# Design review: a nanobody against a DUF3299 domain-containing protein

Target, a DUF3299 domain-containing protein from Verrucomicrobiota: MNTHLTFRKIALLLALGFQVAVMNGQAPAPVDLTPKKIVVDGKEMFQLGFDKLSSFTYTLVDAGTGATPEEIEAHLKKDPVPAWVHLYDNQRVMLTGYMMPLQIENGRSKKFVMMRDVNTCCYGAVPNMNDYLVVTMAGEGIEVVQDVPVDLVGVFHIDHRYEGGYVVSLFAMTGEKFLGPRK

Starting nanobody, numbered sequentially along the chain: QVQLQESGGGLVQAGGSLRLSCATSTHTLSSYSMAWFRQAPGKEREFVAVLNGGDGSTDYANSVKNRFTISRDNAKNTVYLQMNSLKPEDTAVYYCAATNSRLRGYPRFIYDNWGQGTQVTVSS

The two are predicted to dock like this:
């Protein structure tokens, strides 16, 4: 029974698996882009993370890739940020990520980067524009927490900007409340 | 923290050349992204040139491309900006900046170490 049934199951699976493998059998599972909501301090807001924000390929078009000013303008007009991201634009979110301070004063940071992961700096390639965002705290700076994911509440912005012909920003956030490290 | 000190600014006629120097306090200069920014009166500080940490690649603002060259001398812990074919529009205070961030080196917000600046004035 096991050998005969296993053999016939393998042969059938190879036939069906050929169709699946040709389509996308070796690809990672697609990211679930369904908006998720959570409650923080009695207020409903979106939950947003780099599982979604990093799920698309951002096409870099700037002076570093040899683009002319006209090509940059055309790129911006087409809007390289996917439509689903626009749901979160100017919306309050809880964002999870790794904190990289841009300035520290008395152990606190008012301006920092939230990143997809902590391990890209020293051994990997430069992060893609959609693998991080810049946070400016609306109020007081927060304690610097490194090497563990943290949760931050604030207003998410699509902030696609160029300086000197180079892309300098894709996403930003106005930070409102630091929830600390994830347990 | 890296200490930075610019020098080499001055008055020059249009079409002239000038070389700025940025002395640094670090012996690991090659691991930093080093950049020049400039600020004209009443304007925001703007990107000029970067020498990217890691791979040592260079990038320039469109307004200065093919006229300015950023370089470094690791033995002297010094970064340079060679400015050729100067125009009155290049008149500004020039700032050296450094970051050990692995983000792309163009945005001024990634730089946490700045010099005091050196004035460049280009007369017509």
């Amino acid at each position: 029974m096991n050998t005969h049934l296993t053999f016939r199951k393998i042969a059938l699976l190879l036939a069906l698996g050929f169709q699946v493998a040709v389509m996308n059998g070796q690809a990672p599972a697609p990211v679930d882009l369904t908006p998720k909501k959570i409650v923080v301090d009695g207020k409903e807001m979106f939950q947003l993370g780099f599982d979604k924000l990093s799920s698309f390929t951002y096409t870099l078009v700037d002076a570093g890739t040899g683009a002319t000013p006209e090509e940059i303008e055309a790129h911006l007009k087409k809007d390289p940020v996917p439509a689903w991201v626009h749901l979160y634009d100017n919306q309050r979110v809880m964002l999870t990520g790794y904190m990289m301070p841009l300035q520290i004063e008395n152990g606190r940071s008012k301006k920092f980067v939230m990143m997809r992961d902590v391990n890209t700096c020293c051994y990997g390639a430069v992060p893609n524009m959609n693998d991080y965002l810049v946070v400016t705290m609306a109020g007081e700076g927060i304690e610097v927490v490194q090497d563990v994911p943290v949760d931050l509440v604030g207003v998410f912005h699509i902030d696609h900007r160029y300086e000197g012909g180079y892309v300098v920003s894709l996403f930003a956030m106005t930070g409102e409340k630091f929830l600390g490290p994830r347990k | 923290q890296v200490q930075l000190q610019e020098s080499g600014g001055g008055l020059v006629q249009a079409g002239g050349s000038l070389r700025l120097s940025c002395a640094t306090s670090t012996h690991t200069l090659s691991s930093y992204s080093m950049a020049w920014f400039r600020q004209a009166p009443g304007k925001e500080r703007e990107f000029v040139a970067v020498l990217n940490g890691g791979d040592g690649s260079t990038d320039y603002a469109n307004s200065v491309k093919n006229r300015f060259t950023i370089s470094r001398d690791n033995a002297k812990n010094t970064v340079y900006l060679q400015m050729n074919s100067l125009k009155p529009e290049d008149t500004a205070v020039y700032y050296c900046a450094a970051t050990n961030s692995r983000l792309r080196g163009y945005p001024r917000f990634i730089y946490d170490n700045w010099g005091q600046g050196t004035q460049v004035t280009v007369s017509s």

All structures and effects described here are computed predictions, and none rests on a binding measurement.

## CDR3 near the target's Y166, V168 and L102

The first variant, Y106V in the nanobody's CDR3, was predicted to strengthen binding. The original tyrosine lay against the target's Y166, and valine kept that contact with a much smaller side chain. Nearby, the nanobody's R104 shifted its packing from the target's L60 to Y166. An aromatic ring thus seemed unnecessary here, and a compact hydrophobic group may have fitted more easily. This variant became the template, the best design so far and the base for further replacements.

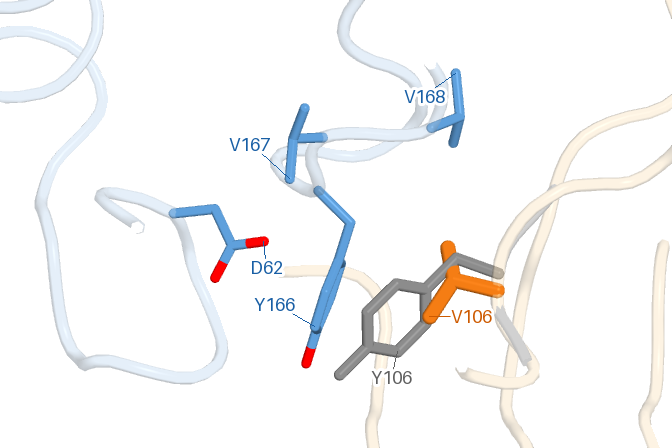
Y106V, with the old side chain in gray, the new one in orange and the target's D62, Y166, V167 and V168 in blue. Dashes in these pictures mark polar contacts in a single prediction; a bond that most other predictions lack is treated as absent in the text.

With D112P, later in CDR3, predicted affinity decreased sharply, and the complex could no longer be modelled with confidence. The aspartate had only grazed the target's L102, so lost contact hardly explained the result. Proline restricts the backbone and lacks an amide hydrogen, and it may have disturbed the shape of the loop. The template kept D112.

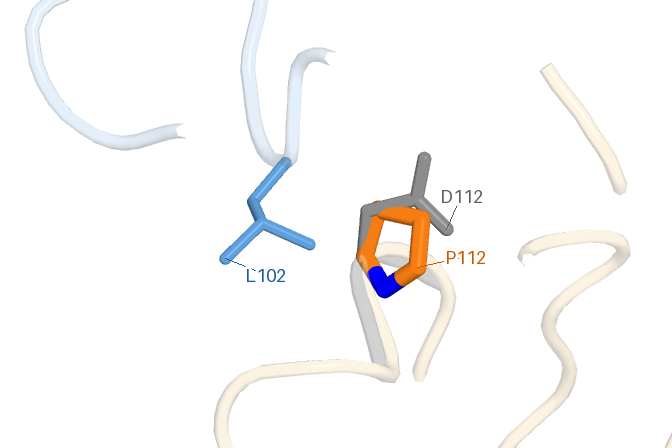
D112P, superimposed on the template's pose beside the target's L102.

P107D left predicted affinity essentially unchanged. The proline had rested on the target's V168, which the aspartate scarcely reached, and the nanobody's F109 lost its packing on the target's L102 and V134. R104 also came away from Y166. In exchange, the nanobody's R102 engaged the target's C121 and C122, and its L103 reached the target's V113. These gains and losses may have cancelled, and the replacement was not kept.

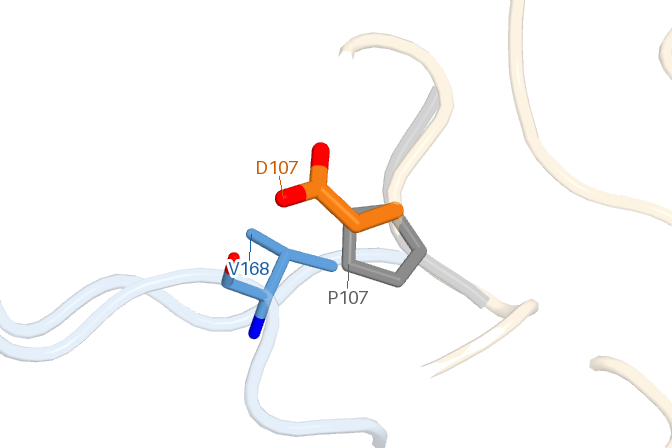
P107D next to the target's V168.

## The target's V118–P127 loop and Y132

R102F in CDR3 was predicted to weaken binding severely. The arginine had hydrogen-bonded to the backbone of the target's V118 and A125, whereas the phenylalanine variant had no reliable binding pose. A rigid ring with no polar groups was probably a poor match for a loop that offered exposed backbone. R102 was retained.

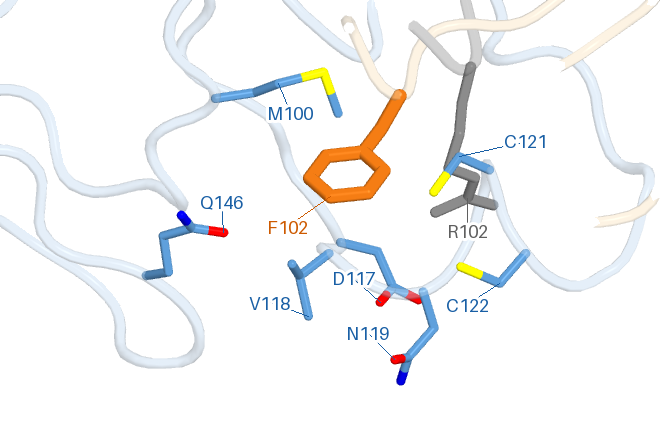
R102F among target residues including M100, V118, N119, C121 and C122.

P107Q brought a large increase in predicted affinity. Glutamine preserved the proline's packing on the target's V168 and added a hydrogen bond to the target's Y132. The nanobody's R104 also moved off Y166 and onto the target's L60 and M129. Longer than aspartate and uncharged, glutamine could apparently cover the valine with its methylene groups while its amide reached the tyrosine. The variant became the new template.

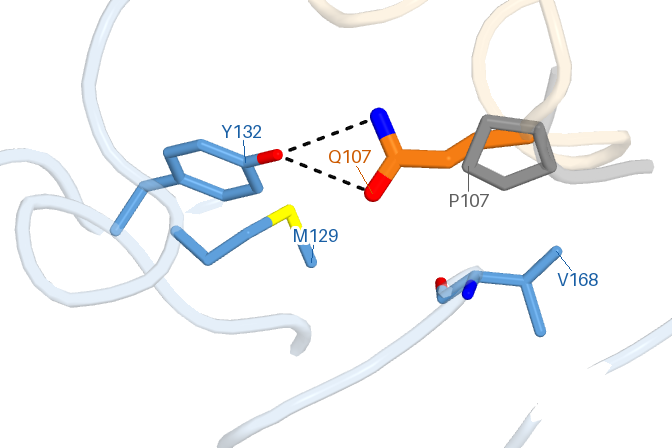
P107Q with the target's M129, Y132 and V168.

Predicted affinity fell steeply with R102W. In this template the arginine lay against the target's C122; tryptophan settled instead on the target's M115, N119 and P127, and the nanobody's R104 lost touch with M129. The new packing evidently did not compensate. Together with R102F, this suggested that a bulky aromatic group fitted badly beside this loop, and the replacement was dropped.

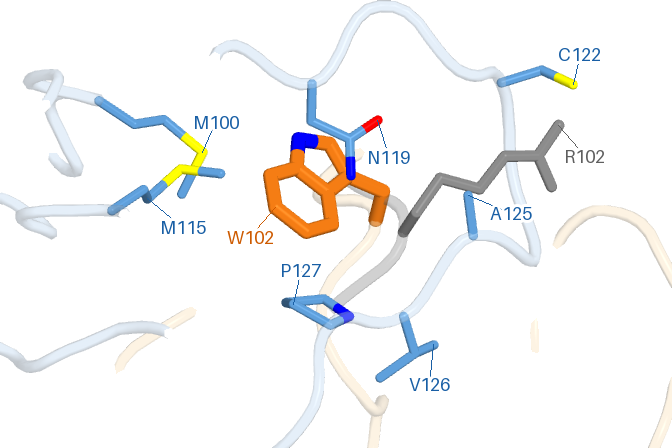
R102W and the target's M115, N119, C122 and P127, with neighbouring residues.

## The target's strands and the L60–D62 loop

F109W in CDR3 was predicted to weaken binding. Phenylalanine sat on the target's hydrophobic L102 and V134. Tryptophan kept both, extended to the target's V113 and Y132, and formed a hydrogen bond to the backbone of V168. The contacts therefore did not explain the decrease, although the larger ring may have carried a cost in crowding or strain. The template kept F109.

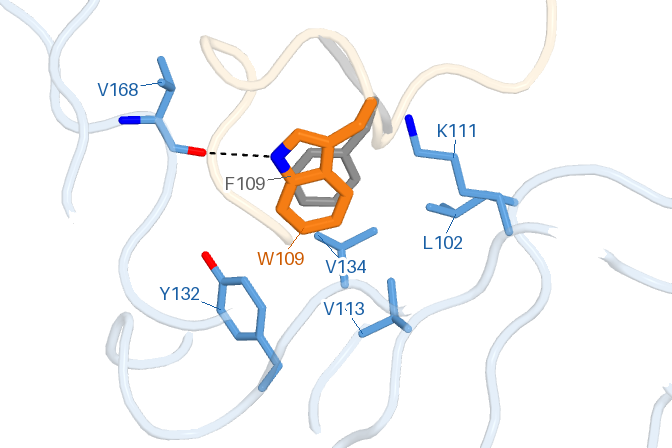
F109W among the target's L102, K111, V113, Y132, V134 and V168.

Replacing the CDR3 arginine in R104V caused a large decrease in predicted affinity and left the binding pose uncertain. R104 had done several jobs at once: it packed against the target's L60 and M129, formed a salt bridge with the target's D62, and hydrogen-bonded to the backbone of V167. Valine has neither the reach nor the charged tip for this combination, which probably accounted for the loss. R104 stayed.

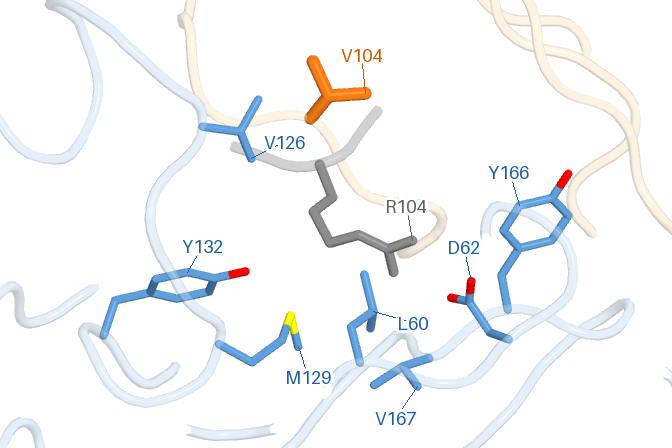
R104V, overlaid on the template's pose, with target residues including L60, D62, M129 and V167.

In CDR2, the conservative replacement D59E decreased predicted affinity. Aspartate fitted against the target's Y166, while glutamate made only marginal contact with it. Since the charge was the same, the extra methylene group was the likely cause, perhaps by turning the side chain away from the ring. The variant was set aside.

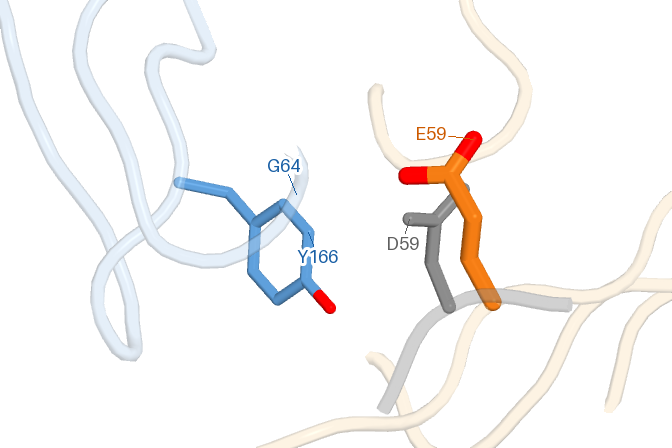
D59E near the target's G64 and Y166.

## The patch formed by the target's M100, V113, P127 and Y132

Predicted affinity increased with L103F in CDR3. Leucine already touched the target's M100, V113, P127 and Y132, and phenylalanine held all of these while also reaching C121. Elsewhere, the nanobody's N62 gained packing on the target's G164 and its R102 on the target's Y123, though R104 lost M129. The broader ring probably filled this largely hydrophobic patch more completely. This variant took over as the template.

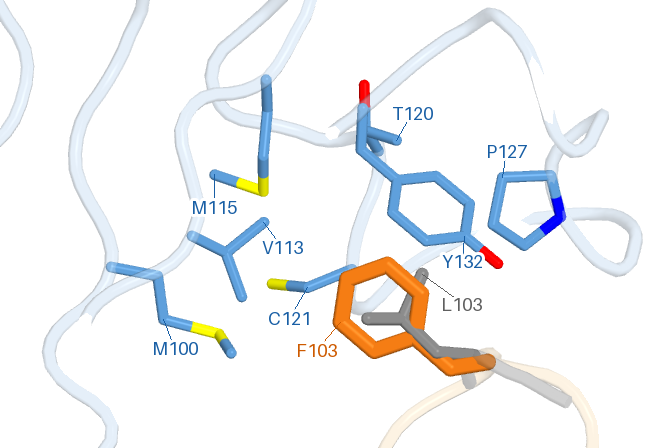
L103F surrounded by target residues including M100, V113, C121, P127 and Y132.

The CDR3 combination F103Y+R104I+R108G was predicted to weaken binding greatly, and no dependable pose emerged. It added a hydroxyl to the ring in the hydrophobic patch, removed R104's links to the target's D62 and V167, and removed R108's salt bridge with the target's E163. The earlier R104V result made the loss of R104 a plausible contributor, but this variant could not separate the three effects. None of the replacements was kept.

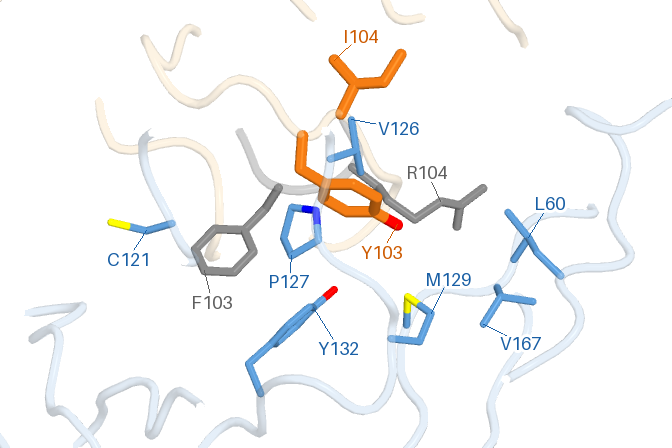
F103Y and R104I, placed on the template's pose, with target residues including L60, C121, P127, Y132 and V167.

## CDR2 and CDR1

G54S in CDR2 made no appreciable difference to predicted affinity. Neither glycine nor serine had a stable contact with the target, so the added hydroxyl apparently had nothing to act on. The template was unchanged.

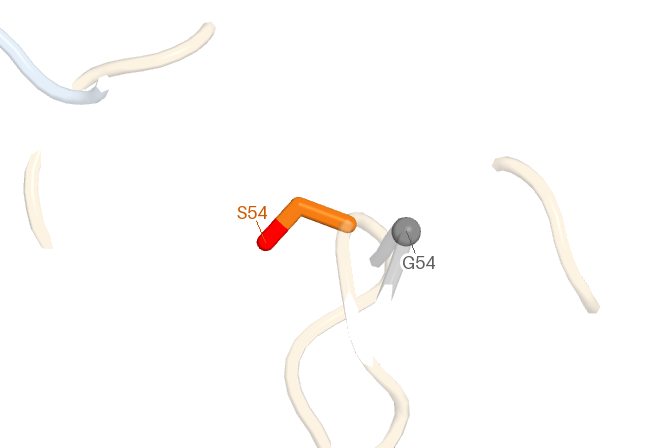
G54S, with no target residue near enough to be drawn.

Predicted affinity also held level with S31D in CDR1. This position made no lasting target contact before or after the replacement, which probably explained why the new negative charge mattered so little. The variant was not adopted.

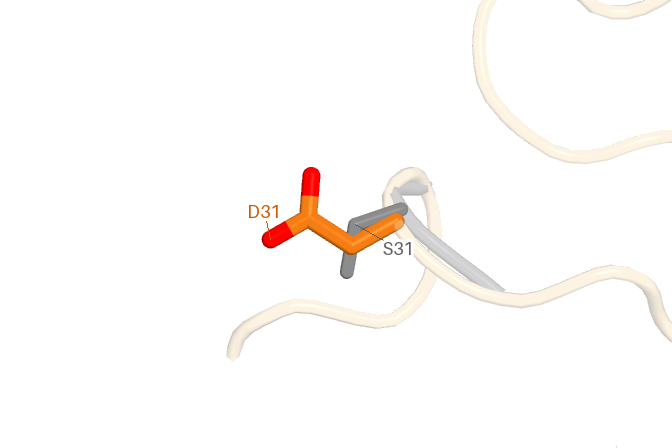
S31D, with no target residue within drawing range.

## CDR3 around the target's C121 and C122

For R102Y+F103Y+F109W, all in CDR3, predicted affinity decreased drastically and the pose could not be assigned confidently. In the template, R102 packed along the target's C121, C122 and Y123 and hydrogen-bonded to the backbone at C121 and G124. F103 filled its hydrophobic patch, and F109 covered the target's L102, V113 and V134. Aromatic residues at 102 and tryptophan at 109 had already been unfavorable singly, so the result could not be blamed on F103Y, which was never tried alone. The variant was discarded.

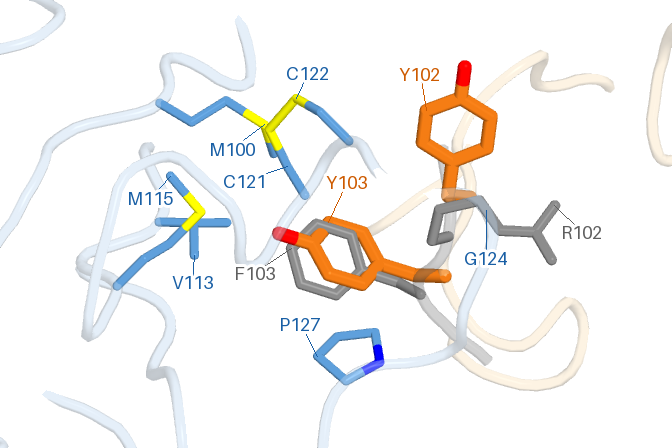
R102Y and F103Y with target residues including M100, V113, C121, C122, G124 and P127.

R102S was predicted to leave binding about as strong as before. Serine gave up the arginine's packing but kept the backbone-to-backbone hydrogen bond with the target's C121, and it formed hydrogen bonds to the backbone of C121, C122 and A125. The nanobody's R104 also picked up the target's V126. Neither length nor positive charge seemed essential at 102, which supported the view that the aromatic residues had been too bulky or unable to make suitable polar contacts. With no gain, the template kept arginine.

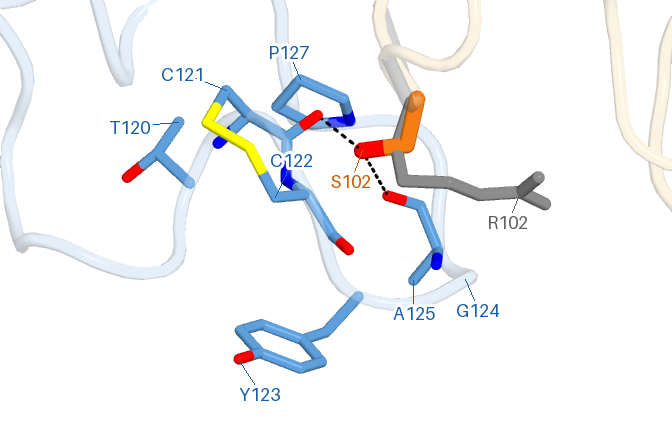
R102S beside the target's loop residues T120 to A125 and P127.

S31D+N100R+S101R, spanning CDR1 and CDR3, was predicted to strengthen binding. The nanobody's N100 had lacked a stable contact, whereas R100 packed against the target's C121 and C122. Its S101 had only brushed C121, whereas R101 lay on the target's M100 and hydrogen-bonded to the backbone of the target's P101. Meanwhile, the nanobody's R102 lost its backbone bond with C121 and its packing on C121 and Y123. D31 still had no stable contact and had been neutral alone, so the gain probably came from the longer reach of one or both arginines. All three replacements were carried forward.

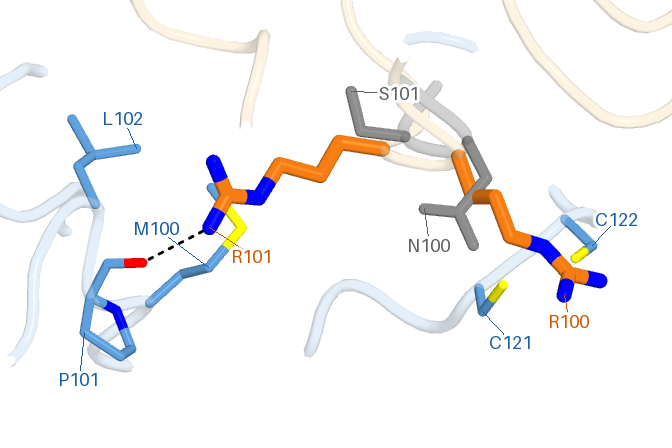
N100R and S101R with the target's M100, P101, L102, C121 and C122.

## What the target wants from a binder

The best design overall was S31D+N100R+S101R+L103F+Y106V+P107Q. Its interface was modelled with confidence, and its predicted affinity was far higher than that of the starting nanobody.

Its sequence: QVQLQESGGGLVQAGGSLRLSCATSTHTLSDYSMAWFRQAPGKEREFVAVLNGGDGSTDYANSVKNRFTISRDNAKNTVYLQMNSLKPEDTAVYYCAATRRRFRGVQRFIYDNWGQGTQVTVSS

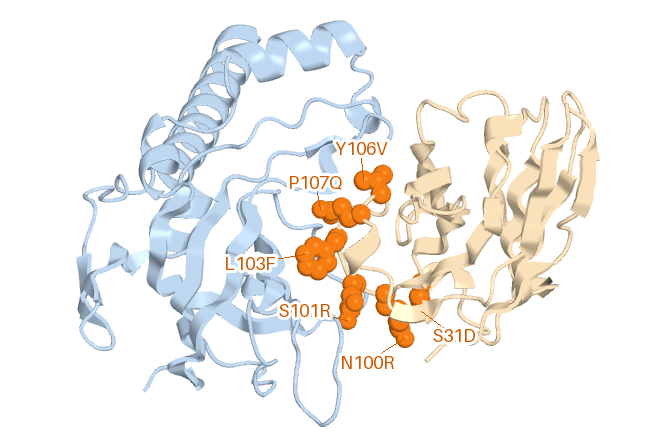
The whole final complex, with the target in pale blue, the nanobody in pale orange and the side chains that differ from the start as orange spheres.

The predictions favored an interface carried mainly by CDR3, with phenylalanine at both 103 and 109. The first covered the target's M100, V113, P127 and Y132, and the second its L102, V113, Y132 and V134. They also favored arginine at 104, pairing with the target's D62 and the V167 backbone, and glutamine at 107, bridging the target's Y132 and V168.

The target's Y166 was best served by a compact valine at 106 and a short aspartate at 59. The nanobody's framework residues F47, Y60 and N62, which were never varied, also held Y166 and the nearby G164. At the start of CDR3, the predictions favored arginines at 100 and 101, tested only together, and accepted either arginine or serine at 102 against the target's cysteine-containing loop.

The modelled outcomes argued against aromatic residues at 102, short branched hydrophobic residues at 104, tryptophan at 109, glutamate at 59 and proline at 112. The single replacements at 31 and 54 offered no predicted benefit. Additional contacts did not always raise predicted affinity, and the favored side chains were those whose size and polarity appeared to match their part of the target.